User: A leucine on one of the target's helices touches both helices of my 76-residue minibinder. The target is a DUF835 domain-containing protein from Halobacteriales.

Target sequence: MSSNRDTTGVRELRLDPGAQALLSLDTMQSPFRELPPSAYANLLVVSSTAPDDVASVLDDAGADLSRVGQIPITGSEVDYDGPMLTSAPVVPDDLTGLSMRLSRVVNSLGAGRGWLVFDNLNVFLLYAREDRVLRFFDHVATLARNHEIYGVYTLVRDAIDDQTYERLRRSFDVEVDRR

Starting binder: DKKKKKILKKQLEKLWKEFIRMFRFLRKLRKKAEEDDDDDDDDEKKKIKIVMIILEFIIMKIYQEIIKIIRKIEKQ

Computed backbone of the complex, before any changes:
């Protein structure tokens, strides 16, 4: 009996195509190091981290940056001129705009091989109402699942109360605790 | 060098605790503001919104500093 959605005993992140994983990390870990090497070939990153820093981490991990895209989450202008593909930024409370961007991009990631990584969910809880954030991530997880895109969603768990975590986890298929 | 890394890890731990504390405080403030949605004191609601914006900015600055320190530790 094999279970690819089992959260117990998993050290390496192994997911079925279309699985959506909620990954609890502390600040000493990069979510990109948890990914299998195949993820780097078709990767979309949604992150408030500056594109130069995202590119640096992925380059250090051996990724071909020309196969990586980022949707920057910021209210500031983004000044990046490297090989990674970057969209115009989305402010963190513009969940509708982000949803529209994701709907357009997920088709190009490739079923069974595309990876979507959100790093981290806390930035959205910081700027938007909880109920909107919960509905948004339920929508995103459903969208990615339906396109057979692997989803990884990182969370600073210690900043989140148990009630919010229980509500949030319902949208995902796998829980991984790497604290 | 070992001493520099140790100092950076202490700074990281301090910033991490501040991030969690302030993040939890802002979430409590926001939930409280949502409970008083029939309150029509426009000046008080504007002040609360301004405070939340300032807190969001400070929390995000702390998070960005945390990221910078992690990068410094990795390059050691």
């Amino acid at each position: 009996m094999s279970s690819n959605r089992d959260t117990t005993g998993v050290r390496e992140l192994r997911l079925d195509p279309g699985a959506q994983a909620l990954l609890s990390l502390d600040t000493m870990q990069s979510p990109f190091r948890e990914l299998p090497p195949s993820a780097y070939a078709n990767l979309l990153v949604v992150s408030s981290t500056a594109p130069d820093d995202v590119a640096s981490v992925l380059d250090d991990a051996g990724a071909d940056l020309s196969r990586v895209g980022q949707i920057p989450i910021t209210g500031s202008e983004v000044d990046y001129d490297g090989p990674m593909l970057t969209s115009a930024p989305v402010v963190p409370d513009d969940l509708t705009g982000l949803s529209m961007r994701l709907s357009r991009v997920v088709n190009s990631l490739g079923a069974g091989r595309g990876w979507l990584v959100f790093d981290n969910l806390n930035v959205f809880l910081l700027y938007a109402r909880e109920d909107r954030v919960l509905r948004f991530f339920d929508h995103v997880a459903t969208l990615a699942r339906n396109h057979e895109i692997y989803g990884v969603y990182t969370l600073v768990r210690d900043a989140i109360d148990d009630q919010t975590y229980e509500r949030l986890r319902r949208s995902f298929d796998v829980e991984v605790d790497r604290r | 060098d070992k001493k520099k890394k140790k100092i950076l890890k202490k700074q990281l731990e301090k910033l991490w605790k501040e991030f969690i504390r302030m993040f939890r405080f802002l979430r409590k403030l926001r939930k409280k503001a949502e409970e008083d949605d029939d309150d029509d004191d426009d000046d008080e609601k504007k002040k609360i919104k301004i405070v939340m914006i300032i807190l969001e900015f400070i929390i995000m600055k702390i998070y960005q500093e945390i990221i910078k320190i992690i990068r410094k530790i990795e390059k050691q």

How do the two meet?

Advisor: All structures and outcomes here are computed, not measured. That leucine, Leu126, lies against the binder's Phe23, Leu26, Ile59 and Met60. The binder's first helix also runs along the target's loops around Thr27 and Ala159.

User: Do F23M and E56S undermine what the starting binder does well?

Advisor: Yes, they undermine predicted binding, and no reliable pose emerges. The binder's Phe23 fits among target Asn122, Leu125, Leu126, Ala159 and Ile160, while Glu56 rests on target Leu126 and Tyr127. Losing the ring or shortening the glutamate could each cost packing.

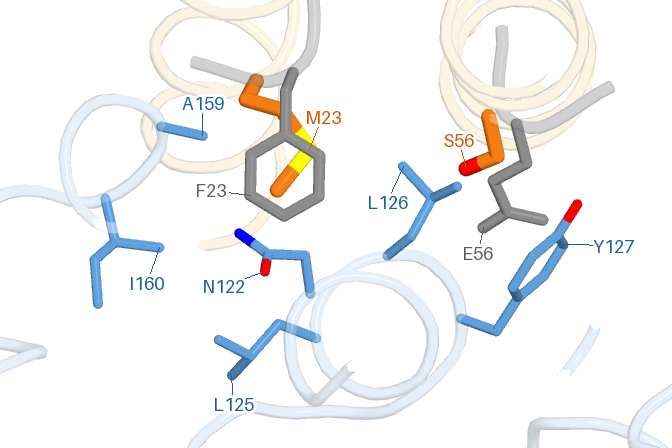
F23M and E56S near target Leu126, Tyr127 and Ile160, with old side chains gray, new ones orange and target residues blue. These views use one predicted model apiece and draw its polar contacts as dashes; the text counts only contacts that most of the models share.

User: Should L12V, I20M and R30Y count as a gain-of-binding variant?

Advisor: No, it loses predicted binding, and its placement is uncertain. Originally, Leu12 touches target Met28, Ile20 touches target Asp158 and Ala159, and Arg30 hydrogen-bonds to target Leu126's backbone. Any of these could be disturbed.

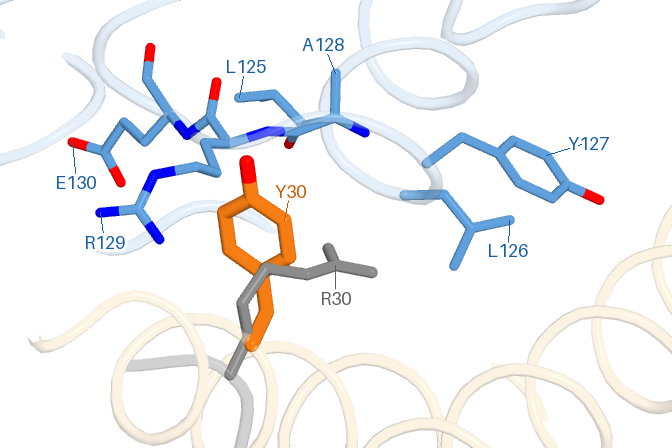
R30Y, overlaid on the earlier pose, beside target Leu125 through Glu130.

User: With E56L and I67K, would binding get stronger?

Advisor: No, it is expected to stay about the same. Leu56 keeps the glutamate's contacts with target Leu126 and Tyr127, suggesting the charge is dispensable. Lys67 hydrogen-bonds to target Thr49, which isoleucine only grazes, but some contacts elsewhere disappear. The starting binder remains the working design.

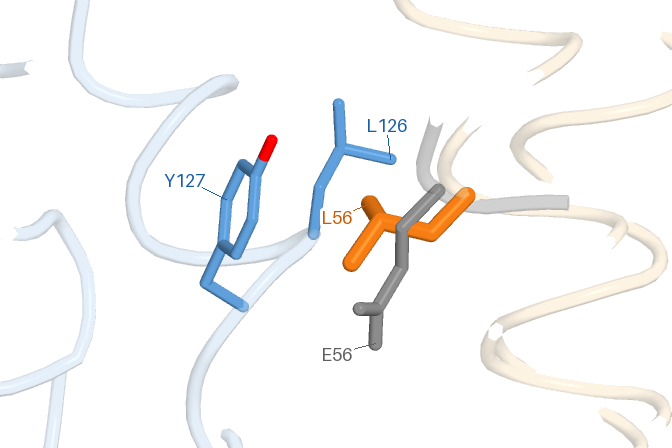
E56L beside target Leu126 and Tyr127.

User: Would W16Y, I20F and I59F make it bind any differently?

Advisor: Yes, more weakly in the prediction, with no trustworthy pose. Trp16 spans target Asp26, Thr27 and Val156, and tyrosine may cover less. Phenylalanines may crowd the spots where Ile20 meets target Ala159 and Ile59 meets target Leu126.

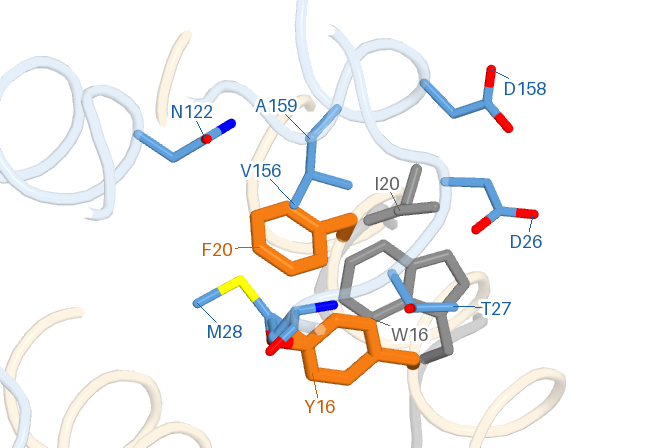
I20F and W16Y near target Asp26, Thr27, Val156 and Ala159.

User: Is the R24K and Q64N version a better binder than the working design?

Advisor: No, they are predicted to be on par, so neither replacement stays. Lys24 reproduces arginine's hydrogen bond to target Asp158's backbone and its contact with Ala159. Asn64 gives up only a faint touch on target Ser48.

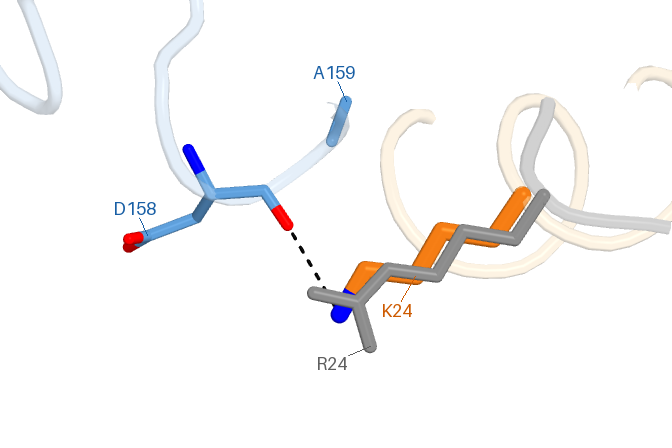
R24K beside target Asp158 and Ala159.

User: Do L12I, F23Y and E34R undermine the working design?

Advisor: Yes, predicted binding falls, and the pose is unresolved. Tyr23 would bring a hydroxyl into largely nonpolar surroundings, Arg34 would replace a salt bridge to target Arg129 with like charges, and Ile12 might fit target Met28 differently. The blame cannot be divided.

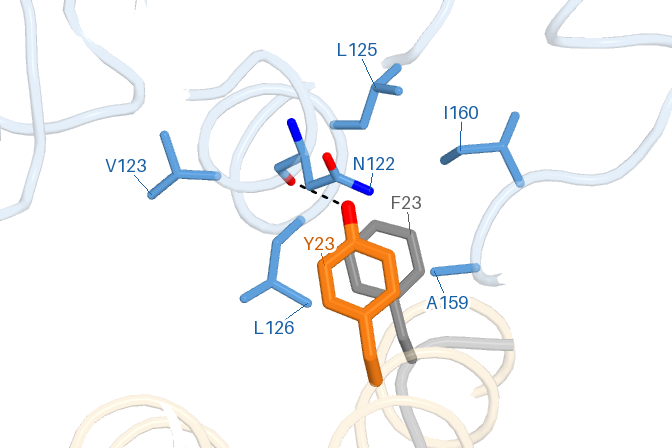
F23Y among target Asn122, Leu125, Leu126 and Ile160.

User: Is E56Q with R71T a gain-of-binding variant?

Advisor: Yes, it gains predicted binding and becomes the working design. Gln56 still lies on target Leu126 and Tyr127, and its amide can donate a hydrogen bond, here to Leu126's backbone. Thr71 largely surrenders arginine's hold on target Ser56 and Val57, but the binder's Lys75 now bonds to that serine and Lys68 pairs with target Asp53.

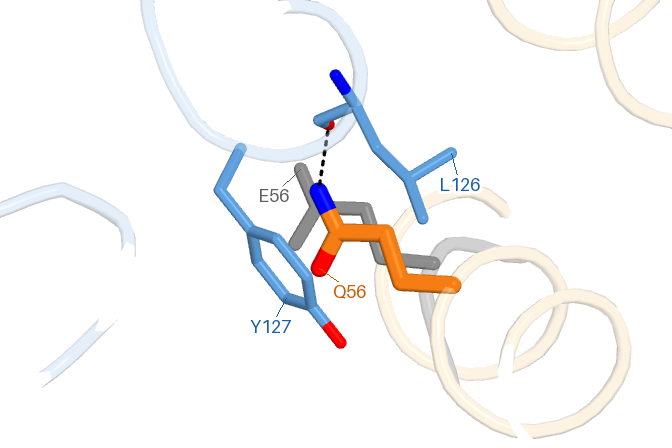
E56Q beside target Leu126 and Tyr127.

User: Would R30K, K49E and E74R strengthen binding?

Advisor: Yes, modelled binding strengthens, and all three carry forward. Position 74 trades a salt bridge with target Arg33 for one with Asp60 and contact with Val57, plausibly outweighing the like charge of Arg33 nearby. Lys30 loses arginine's backbone bonds to target Leu125, Leu126 and Ala128. Position 49 stays off the interface.

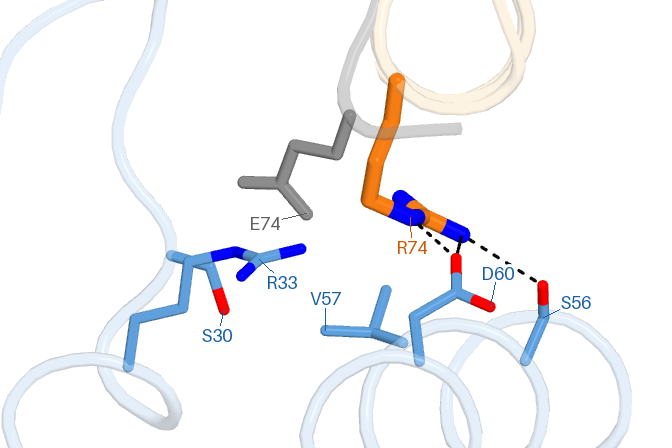
E74R near target Arg33, Val57 and Asp60.

User: Would M60W and K75N change how it binds?

Advisor: Yes, it is predicted to bind far more weakly. Met60 nestles against target Val123, Leu126 and Tyr127, whereas the bulky tryptophan reaches Ser48 and leaves Leu126. Neutral Asn75 also forfeits lysine's salt bridge with target Asp60.

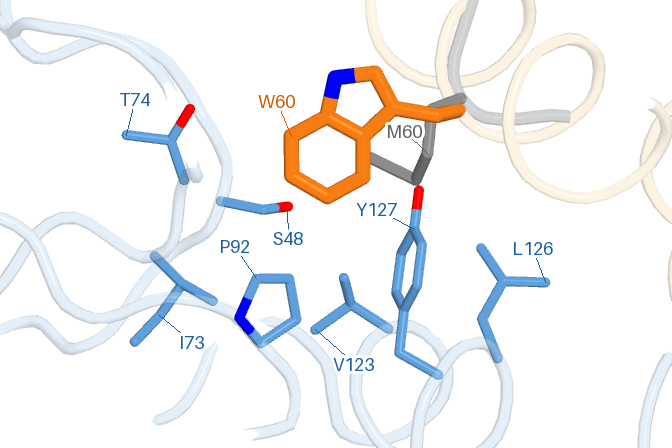
M60W near target Ser48, Val123, Leu126 and Tyr127.

User: Is the K68R and I70K version the better binder?

Advisor: Yes, it is predicted to be better, and becomes the working design. Ile70 only brushes target Thr27, but lysine's amino group hydrogen-bonds to the backbone of Thr27 and Gln29. That is the likelier cause, since position 68 has no stable contact before or after.

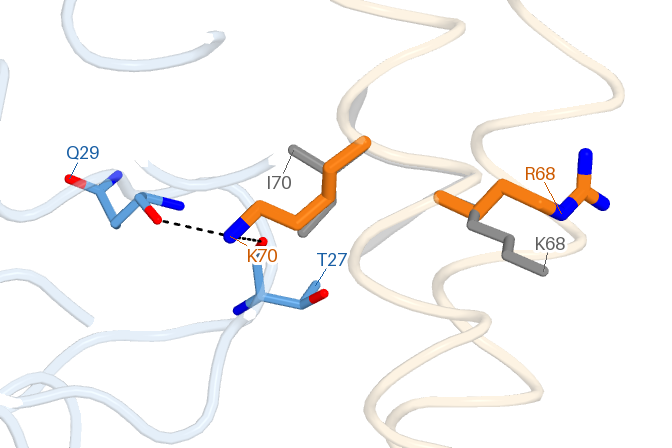
I70K and K68R, with target Thr27 and Gln29.

User: Do I59E and I67V undermine it?

Advisor: Yes, severely, according to the prediction. Glu59 nearly loses the contact isoleucine makes with target Leu126, and a carboxylate probably suits that greasy neighbor poorly. Val67 keeps isoleucine's contact with target Asp53. The binder's first helix also loses some packing.

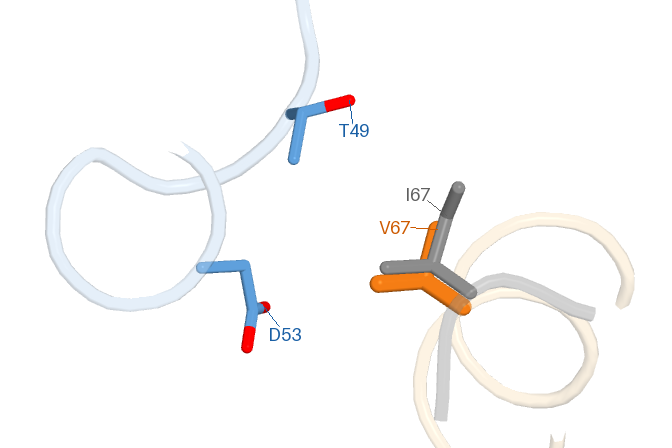
I67V near target Thr49 and Asp53.

User: Do L29F, D37E and Y63W make a gain-of-binding variant?

Advisor: Yes, predicted binding improves, and all three join the working design. Glu37, longer than aspartate, reaches target Arg129 for a new salt bridge. Trp63 exchanges tyrosine's hydrogen bond to target Asn120 for nonpolar contact with Val156. Position 29 makes no lasting contact either way.

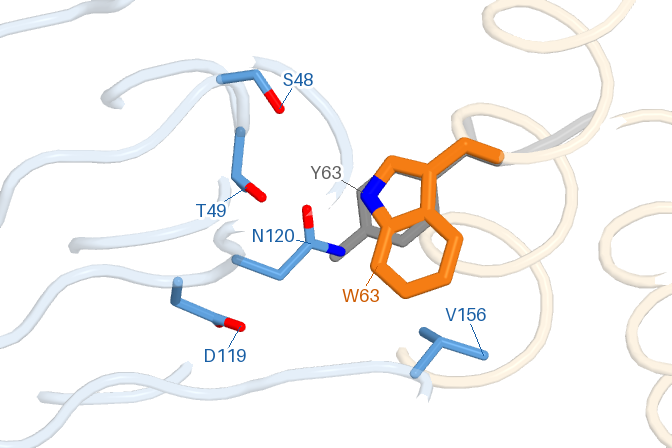
Y63W near target Asn120 and Val156.

User: With R24V and I67K, would binding get stronger?

Advisor: No, it is expected to weaken instead. Val24 still touches target Ala159 but cannot make arginine's backbone bonds to Asp158 and Ile160. Lys67 leaves target Asp53 to hydrogen-bond with Ser48 and Thr49. I67K appears in an earlier neutral variant, so position 24 is the stronger suspect.

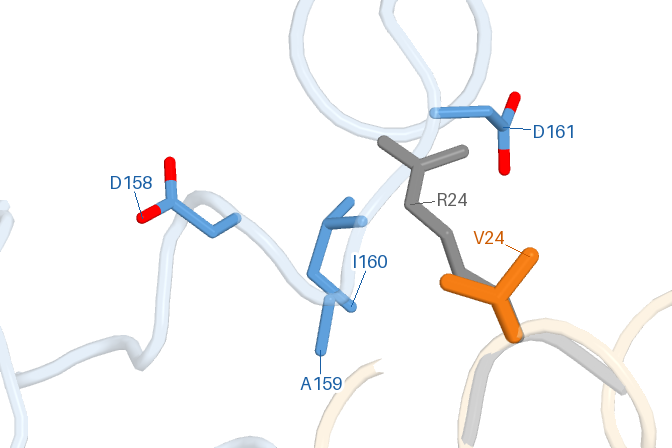
R24V beside target Asp158 through Asp161.

User: Would K31R and E44R alter binding?

Advisor: No, the prediction is essentially unchanged, and neither is kept. Arg31 preserves lysine's salt bridges with target Glu130 and Asp161 and adds a hydrogen bond to Thr164, so either positive side chain seems to serve. Position 44 stays clear of the target.

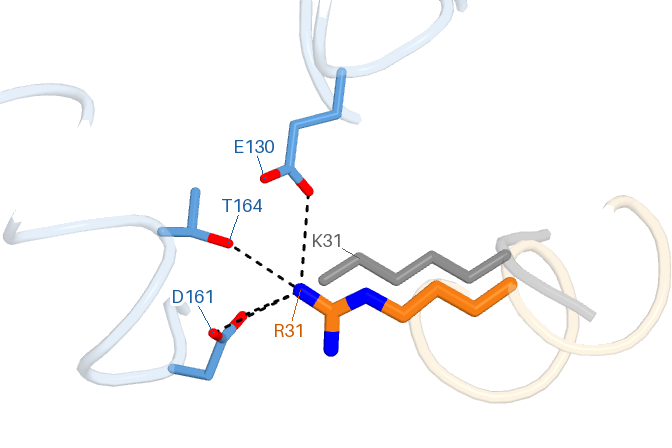
K31R near target Glu130, Asp161 and Thr164.

User: Is the E13H, E34Q and I67Q version a better binder?

Advisor: No, it is predicted to be poorer. His13 creates a hydrogen bond to target Thr27, but Gln34 slips from glutamate's contact with target Arg129, and Gln67 shifts from target Asp53 to Thr49. The contacts don't clearly explain the decline.

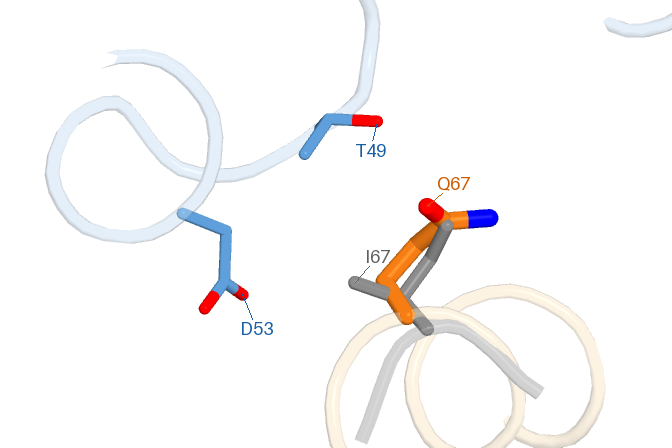
I67Q near target Thr49 and Asp53.

User: Do I20F, L26W and E34S undermine the working design?

Advisor: Yes, predicted binding drops sharply, leaving no dependable pose. Ile20 fits against target Val156, Asp158 and Ala159, and Leu26 against target Leu126, so large rings may overfill both places. Ser34 may be too short to reach target Arg129 as glutamate does.

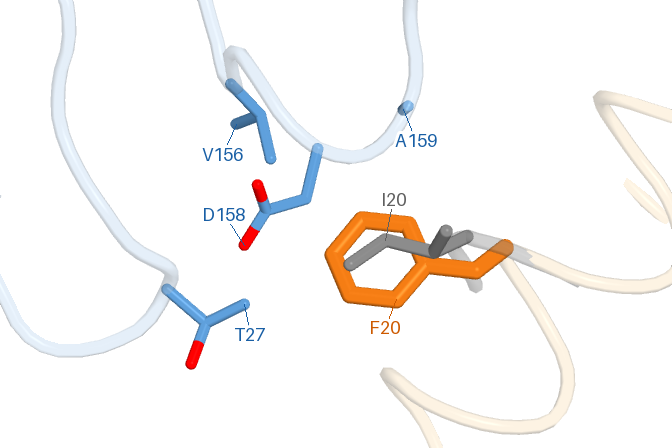
I20F near target Thr27, Val156, Asp158 and Ala159.

User: Should L12M with R74K be considered a gain-of-binding variant?

Advisor: No, the computed loss is large. Met12 keeps leucine's contact with target Met28 but drops Thr27. Lys74 loses arginine's interactions with target Ser56, Val57 and Asp60 while remaining near positive Arg33. Charge alone appears insufficient there, though the two replacements' effects are entangled.

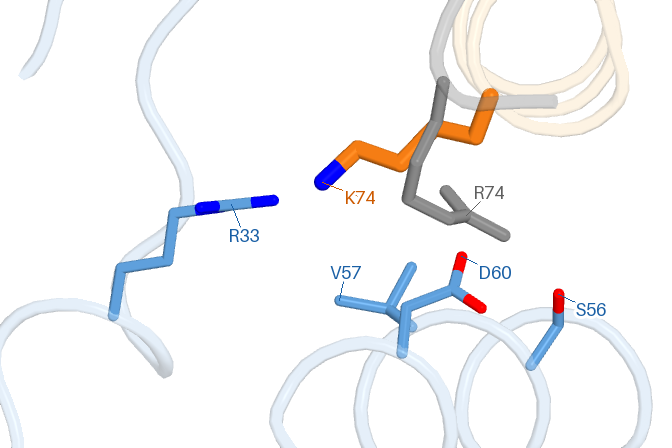
R74K near target Arg33, Ser56, Val57 and Asp60.

User: Which design is best overall?

Advisor: The one carrying L29F, R30K, D37E, K49E, E56Q, Y63W, K68R, I70K, R71T and E74R. It is predicted to bind far better than the start, with a confidently modelled interface.

Final binder: DKKKKKILKKQLEKLWKEFIRMFRFLRKFKKKAEEDEDDDDDDEKKKIEIVMIILQFIIMKIWQEIIRIKTKIRKQ

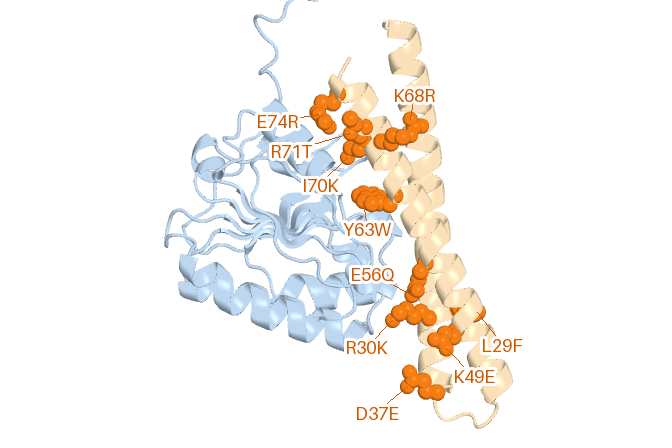
The final complex, with the target pale blue, the binder pale orange and side chains that differ from the start as orange spheres.

User: What does this target want from a binder?

Advisor: The predictions favor a snug nonpolar center, with the binder's Phe23, Leu26, Ile59 and Met60 around target Leu126, and Trp16, Phe19, Ile20 and Trp63 against target Val156. Leu12 covers target Thr27 and Met28.

Around that, they favor long hydrogen-bond donors at binder positions 24, 56 and 70 to reach the target's backbone. Charges should be complementary: positive at 27 and 31 for target Glu130 and Asp161, Arg74 and Lys75 for target Asp60, and glutamates at 34 and 37 for target Arg129.

They disfavor bulkier rings at binder positions 20, 26, 59 and 60, an acid at 59, a short nonpolar residue at 24, and replacing Phe23 or Arg74. Because every variant combines replacements, these preferences for single positions remain inferences.